# A minibinder against a Mangrovimonas DUF306 protein

The target was a DUF306 domain-containing protein from Mangrovimonas.

Target sequence: MRSIYTILFILSIFITGCNASKKENTMSYESHESEMKNTNSLEGTWEANYIMGGPKDFSDIYPHGAPKITFDLEKETTAGQTGCNNFSGPIKIDGNSIQFNEAMAVTRKMCPDMTGEKLFLDTLKKINKFSISEEGHTLNLIIGDIAAMKLHKL

Starting minibinder: DDDDDYDLPILERDGDDSATVRIIEPDGEEIVVEFMLDIDDLRVERGDDYSIIYVRFEGSDRWFRVRVYRVGDDYDVDLVQ

This is the structural model for those sequences.
Amino acid sequence: MRSIYTILFILSIFITGCNASKKENTMSYESHESEMKNTNSLEGTWEANYIMGGPKDFSDIYPHGAPKITFDLEKETTAGQTGCNNFSGPIKIDGNSIQFNEAMAVTRKMCPDMTGEKLFLDTLKKINKFSISEEGHTLNLIIGDIAAMKLHKL
Amino acid sequence: DDDDDYDLPILERDGDDSATVRIIEPDGEEIVVEFMLDIDDLRVERGDDYSIIYVRFEGSDRWFRVRVYRVGDDYDVDLVQ
Repeated sequence: MRSIYTILFILSIFITGCNASKKENTMSYESHESEMKNTNSLEGTWEANYIMGGPKDFSDIYPHGAPKITFDLEKETTAGQTGCNNFSGPIKIDGNSIQFNEAMAVTRKMCPDMTGEKLFLDTLKKINKFSISEEGHTLNLIIGDIAAMKLHKL
Repeated sequence: DDDDDYDLPILERDGDDSATVRIIEPDGEEIVVEFMLDIDDLRVERGDDYSIIYVRFEGSDRWFRVRVYRVGDDYDVDLVQ
């Protein structure tokens, strides 16, 4: 008579164990796939064509070419050109969150107009999100809820 | 080696938000790098093909390594992990 009581107790445990295992693995997989594809789309080189607060004719402050950003997601670094100088720095990416604002190094050659470099670097330090649109051809760098810089894929 | 500096780097500050490091190479050429945070401490190690700037930013205990090297008539930088 005591053995029947023990068997009924064991049946309740089976249901709980299955649910916990399935939930964790399923959610992790789907989230990871979406984030990996978004992050992989970021890899490569992008050229800026819009910065908030810049002139209507964007090229007016970049006579030697617009800024470019290269992402190396394996090294978690970014590098590129400010429109005048070269730069490199760490990046932190988590989903669609991105941070540029530490340890950025910039070469210091003189250009006749430094306005474009200042606008680019000042904007880049404030970026906290990104999105990719137009079938992977447009990178939007975002401050809060505002697209502050737009770049096209090279 | 303790790749000691041949010449002391020149540190220039622009307010509290950035610092400029000037390095005179053994051949007399100057390498100038700006950091977008103020520098608490720095060291430069020179090599044949590139130099390493070790920097610690104000308010941090972490050191960063930045490689600086010539490319033609220009120079480039990259963060070394």

All structures and outcomes described here were computed with a structural model and remain unverified by experiment.

## The strand beside target Val106

The first design combined Glu34 to His, Asp74 to Ser and Val77 to Asp, and was strongly disfavored by the calculation against the starting sequence, the initial reference. Binder Glu34 had paired its backbone with target Val106, Asp74 had formed a salt bridge with target Lys109, and Val77 had rested against target Phe87, Ala105 and Thr107. The variant could not be placed reliably. A charge on that largely nonpolar patch was a plausible cause, although the substitutions could not be separated.

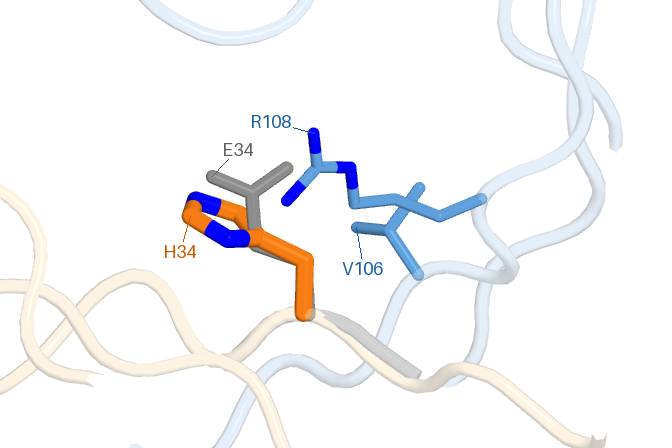
Glu34 to His, overlaid on the earlier pose near Val106 and Arg108, with the old side chain gray, the new one orange and target residues blue. Only one of the repeated predictions is pictured each time, with dashes for its possible hydrogen bonds; some don't hold up in repeat predictions, and the text doesn't count them.

Glu34 to Gln alone was predicted to improve binding, and this design became the reference. Like glutamate, glutamine kept the backbone hydrogen bond to target Val106 and lay against target Arg108. The acidic charge was evidently dispensable even beside an arginine, but these contacts did not explain the gain.

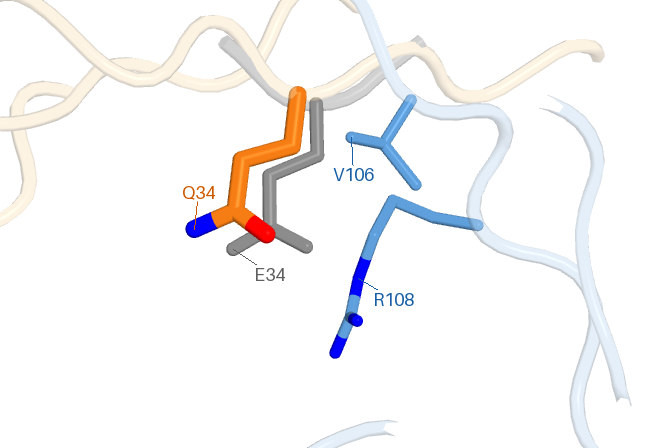
Glu34 to Gln beside target Val106 and Arg108.

With Phe35 to Lys, the binder was much less likely to bind, by the model. The ring had covered target Ala105, whereas the lysine variant had no dependable placement. An alanine methyl group offers nothing to compensate a charge, which probably made lysine a poor partner.

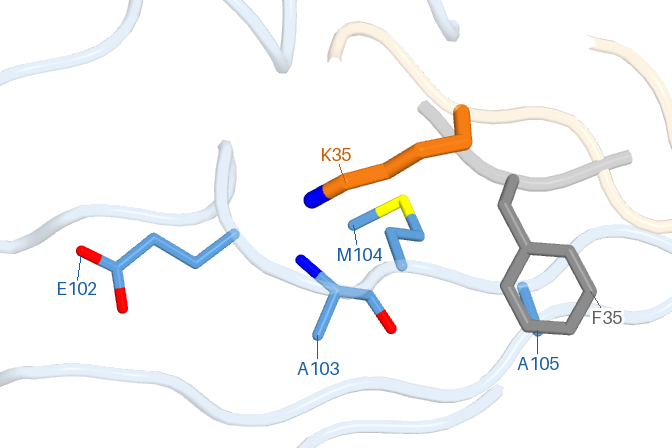
Phe35 to Lys, overlaid on the earlier pose near target residues Glu102 to Ala105.

## Contacts with target Asn86, Ala105 and Glu102

Asp76 to Met left predicted binding about the same and was not kept. Either side chain touched target Asn86, while binder Asp74 lost its close contact with target Lys109. Position 76 did not seem to need an acid.

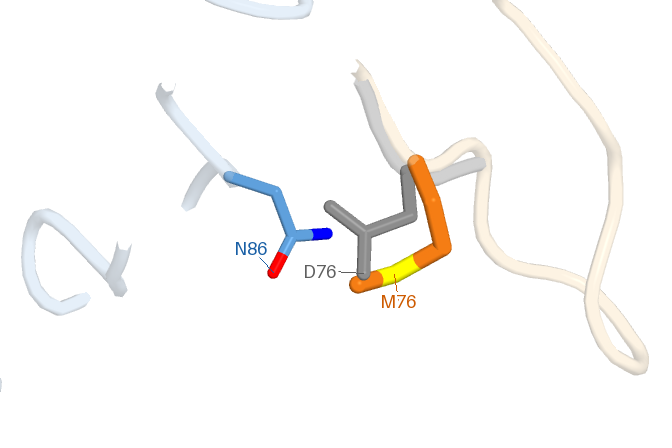
Asp76 to Met next to target Asn86.

Phe35 to Val was computed to be highly unfavorable. The model could no longer settle on a complex, so no replacement for the ring's contact with target Ala105 could be identified. Nonpolar character alone seemed insufficient: valine may have been too short to fill the space.

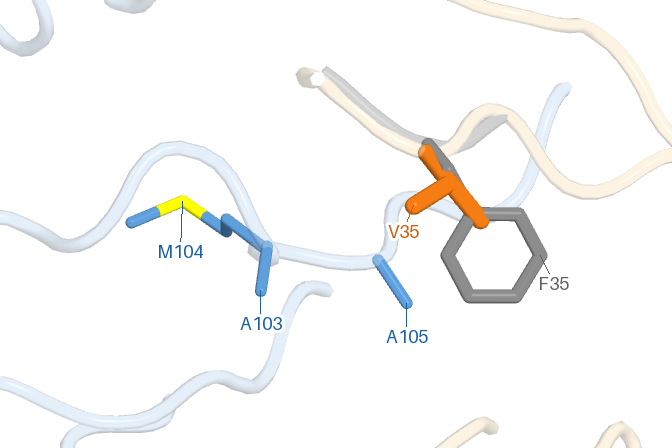
Phe35 to Val near target Ala103, Met104 and Ala105.

A design with Val32 to Met, Phe35 to Leu and Phe64 to Met was computed to be roughly neutral, and the reference stood. Met32 preserved the backbone hydrogen bond and contact with target Arg108, and Leu35 still reached target Ala105. Met64 retained target Ala103 but not Pro90, both of which the phenylalanine had touched. In this company, position 35 could do without a ring, perhaps because leucine reaches farther than valine.

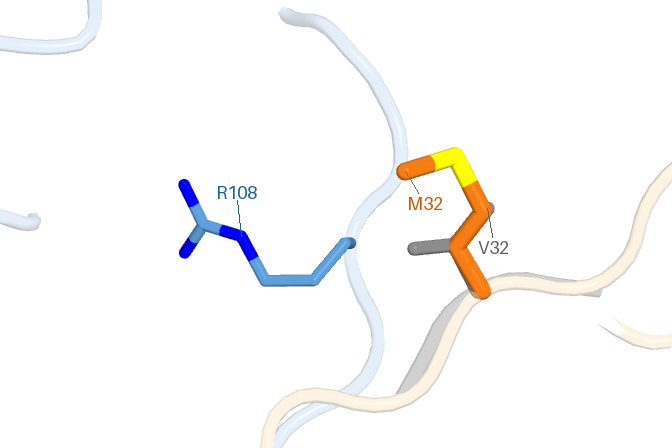
Val32 to Met beside target Arg108.

Leu37 to Phe was predicted to impair binding. Both side chains leaned on target Glu102 from a binder loop, so the contacts gave no clear reason. The rigid ring may simply have fitted less well.

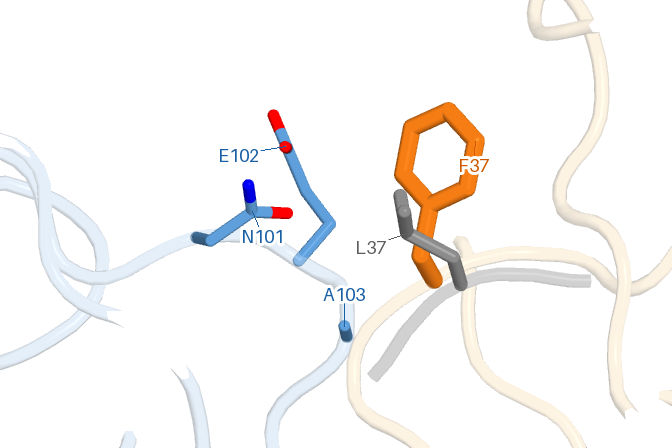
Leu37 to Phe near target Asn101, Glu102 and Ala103.

## The strand along target Asn86 to Pro90

Together, Val32 to Thr, Tyr75 to Trp and Val77 to Ser were heavily disfavored by the calculation. In the reference, Val32 and Tyr75 had made backbone hydrogen bonds to target Arg108 and Asn86, respectively, and Val77 had touched target Phe87 and Thr107. No trustworthy complex emerged. Serine would cover less of that patch, though the bulkier tryptophan or the threonine could also have been responsible.

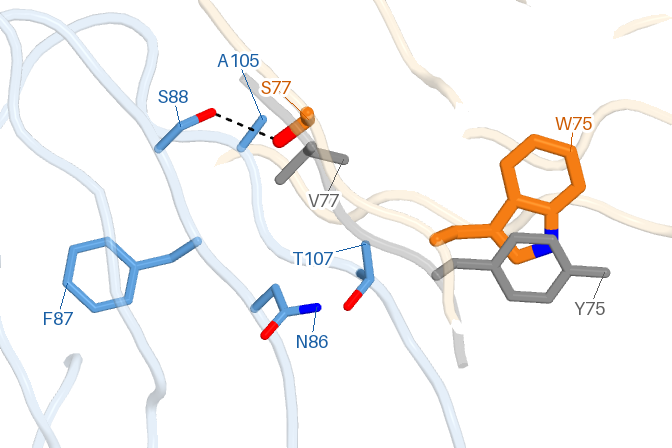
Val77 to Ser and Tyr75 to Trp near target Asn86, Phe87, Ser88, Ala105 and Thr107.

The design carrying Val32 to Gln, Val77 to Lys and Leu79 to Glu was predicted to bind far more weakly. Its position on the target was uncertain. Leu79 had bonded through its backbone to target Ser88 and lain over Gly89 and Pro90. With Val77 also replaced, two nonpolar contact residues had become charged, a likely but unisolated cause.

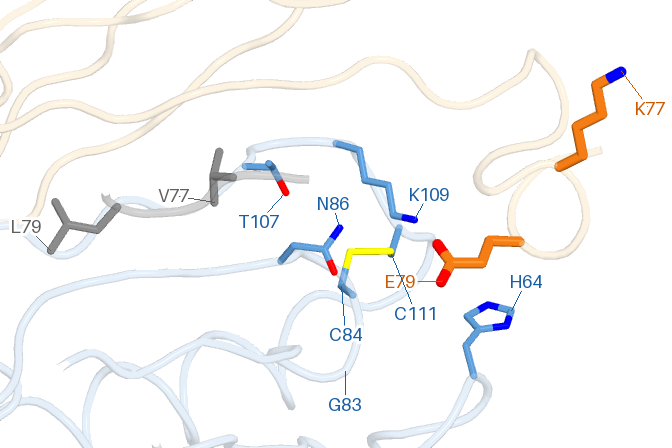
Leu79 to Glu and Val77 to Lys, overlaid on the earlier pose, with target residues including Asn86, Thr107 and Lys109.

Phe35 to Ile, Asp76 to His and Leu79 to Pro were computed to be unfavorable as a set. Ile35 still met target Ala105, and His76 met target Asn86. Pro79 shifted to target Thr77, Ala79 and Ser88, and the backbone hydrogen bond to Ser88 disappeared, consistent with proline's lack of an amide hydrogen. Binder Phe64 and Val77 gained contacts, while Val33 and Asp74 lost some, so the effect was hard to assign.

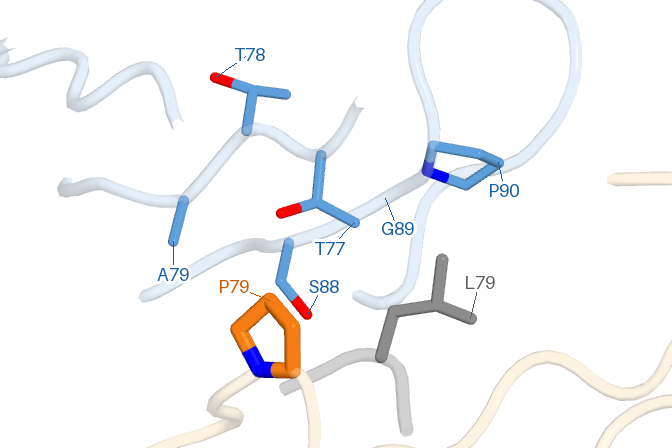
Leu79 to Pro near target Thr77, Ala79, Ser88, Gly89 and Pro90.

## The edge from target Ala103 to Arg108

Combining Gln34 to Arg, Met36 to Arg and Phe57 to Leu made the design far less likely to bind, by the model, which found no convincing arrangement. Gln34 had paired with target Val106, Met36 had paired with target Met104 and touched both residues, and Phe57 had contacted target Ala103. The new arginines may have been repelled by target Arg108 and Lys125, although the missing ring could also have mattered.

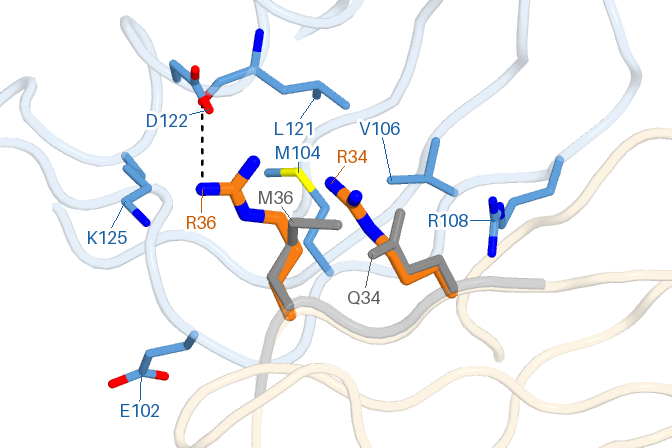
Met36 to Arg and Gln34 to Arg near target Met104, Val106, Arg108 and Lys125.

Val33 to Asn was predicted to impair binding severely. Valine had sat against target Ala105, and with asparagine the complex was poorly defined. Asparagine is polar and less suited to a β-strand, so it may have compromised both this contact and the strand presenting it.

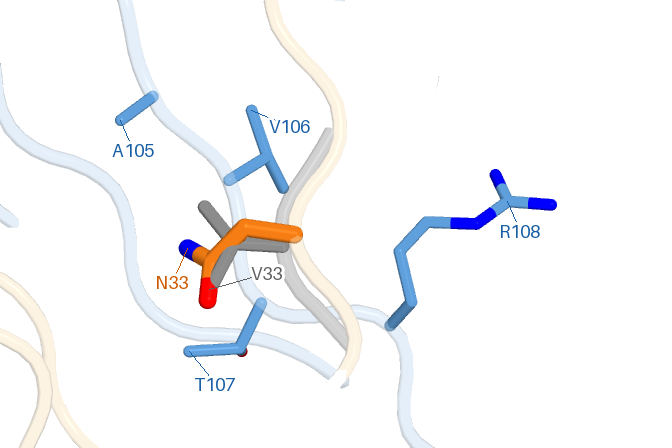
Val33 to Asn near target residues Ala105 to Arg108.

Ile31 to Tyr was favored by the calculation and gave the new reference. Neither side chain touched the target consistently, but binder Tyr75 gained a hydrogen bond to the backbone of target Arg108. Any benefit was presumably indirect, perhaps through a small adjustment within the binder.

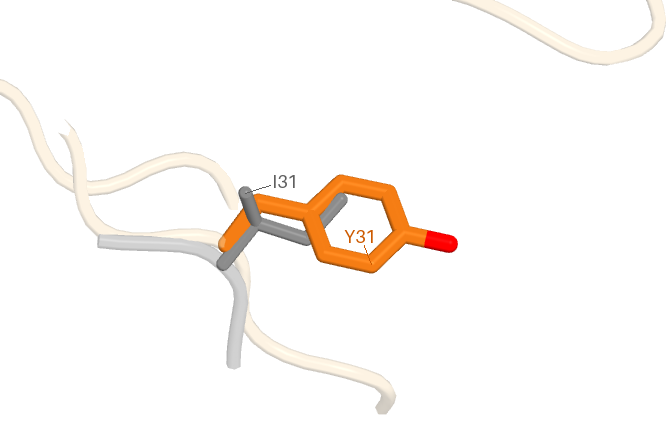
Ile31 to Tyr, with no target residue near enough to be drawn.

## Around target Pro90, Ala105 and Arg108

The design with Val32 to Ala, Asp78 to Glu and Leu79 to Tyr was predicted to bind more tightly, and all three substitutions were carried forward. Ala32 kept the interactions with target Arg108, while Glu78 only grazed target Lys75 and Ser88. Tyr79 retained leucine's backbone bond to target Ser88, spread across Ser88, Gly89, Pro90 and Ala105, and added a hydrogen bond to the Ala103 backbone. A ring tipped with a hydroxyl suited this mix of nonpolar surface and exposed backbone, though its contribution was not isolated. Elsewhere, binder Thr20 gained a hydrogen bond to target Arg108 as Gln34 lost one, Met36 traded contact with target Met104 for Val106, and Phe64 left target Ala103.

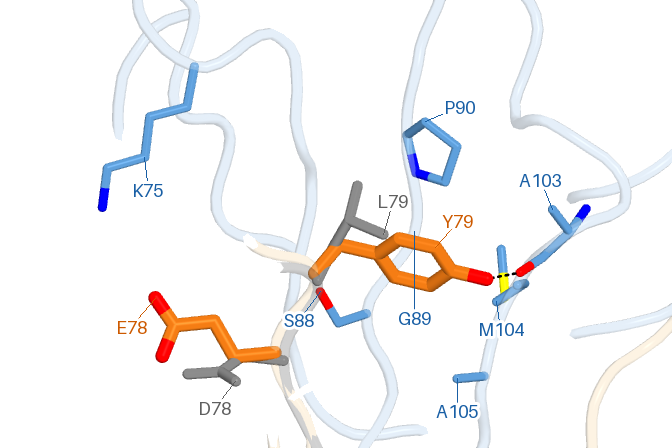
Leu79 to Tyr and Asp78 to Glu near target Lys75, Ser88, Gly89, Pro90, Ala103 and Ala105.

Gln34 to Thr, Val77 to Thr and Tyr79 to Arg were together computed to be very unfavorable. Thr34 kept its backbone pairing and added a hydrogen bond to target Arg108, while binder Thr20 lost its own. Binder Thr77 bonded to target Ser88 but gave up valine's contacts with Phe87, Ala105 and Thr107. Arg79 touched only target Pro90, losing both of tyrosine's hydrogen bonds. The new polar bonds apparently could not offset these losses.

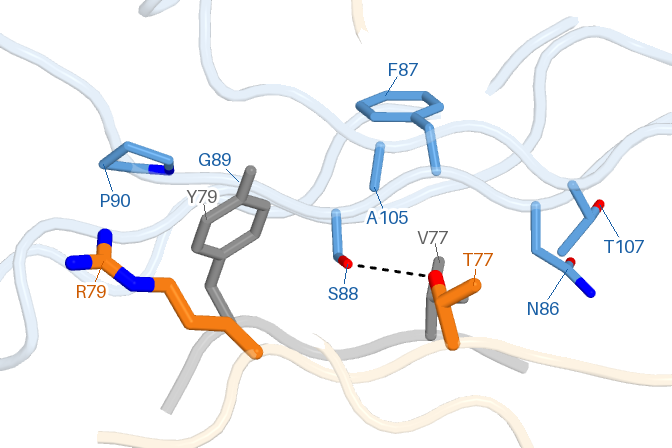
Tyr79 to Arg and Val77 to Thr near target Phe87, Ser88, Pro90, Ala105 and Thr107.

With Gln34 to Val, Phe35 to Leu and Tyr79 to Ile, the design was predicted to bind much more weakly. Val34 and Leu35 preserved the earlier contacts with target Val106, Arg108 and Ala105. Ile79 still bonded to target Ser88 and covered Gly89 and Pro90, but reached neither Ala105 nor the Ala103 backbone. Since Leu35 had been tolerated before, suspicion fell on the loss of tyrosine's reach or on the change at position 34.

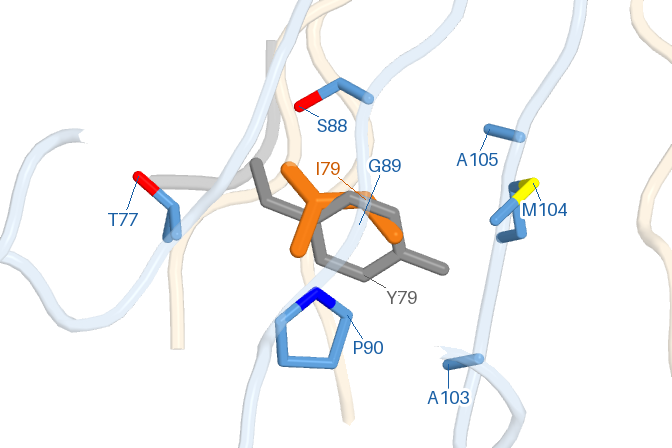
Tyr79 to Ile near target Ser88, Gly89, Pro90, Ala103 and Ala105.

Ala32 to Pro, Leu42 to Val and Asp76 to Tyr were jointly predicted to improve binding, and this design became the reference. Pro32 stayed against target Arg108 and kept the backbone hydrogen bond, necessarily through its carbonyl. Tyr76 touched target Asn86 as aspartate had, and position 42 still made no consistent target contact. Binder Met36 regained target Met104, while Val33 lost target Ala105. Proline may have stiffened the strand edge, but the contacts did not single out a cause.

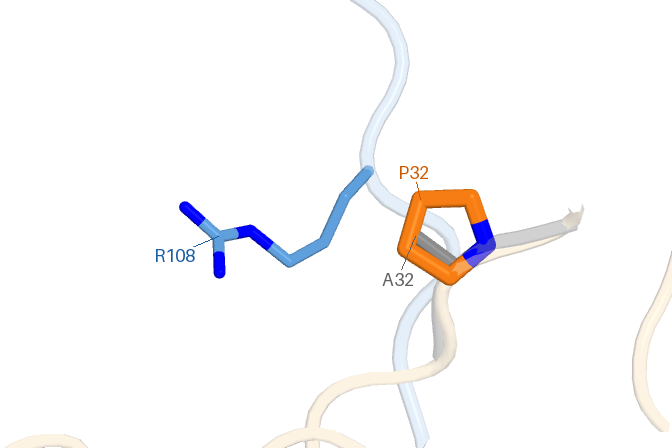
Ala32 to Pro beside target Arg108.

## The complete interface

That design was the best overall, confidently placed and predicted to bind far more tightly than the start. It carried Tyr31, Pro32, Gln34, Val42, Tyr76, Glu78 and Tyr79.

Final sequence: DDDDDYDLPILERDGDDSATVRIIEPDGEEYPVQFMLDIDDVRVERGDDYSIIYVRFEGSDRWFRVRVYRVGDDYYVEYVQ

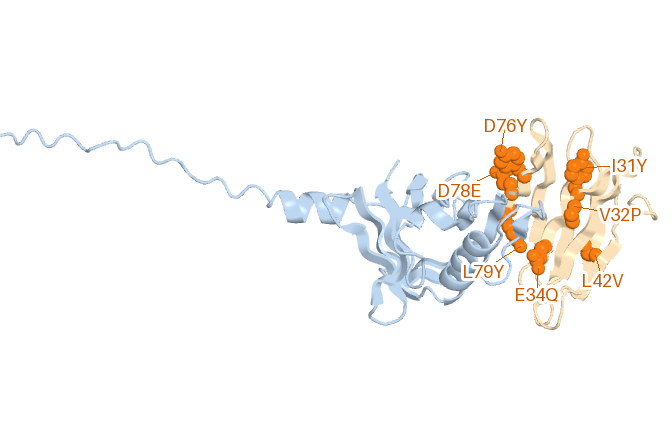
The whole final complex, with the target pale blue, the binder pale orange and side chains that differ from the start as orange spheres.

## What the target wants from a binder

The predictions favored two strands held by backbone hydrogen bonds. Binder positions 32, 34 and 36 paired with target Arg108, Val106 and Met104, while positions 75 and 79 bonded to target Asn86 and Ser88. Binder Asp74 added a salt bridge to target Lys109.

Between the strands, the model preferred nonpolar side chains around target Ala105: valine at 33 and 77, and phenylalanine, or possibly leucine, at 35. The best designs had tyrosine at 79, spanning target Pro90 and reaching the Ala103 backbone. Glutamine was favored over glutamate at 34, leucine over phenylalanine at 37, and tyrosine over isoleucine at 31, away from direct contact. Positions 32 and 76 accepted varied side chains.

The predictions argued against lysine or valine at 35 and asparagine at 33. On weaker evidence from combined substitutions, they also disfavored polar or charged residues at 77, arginines at 34 and 36, and charged residues, proline or isoleucine at 79.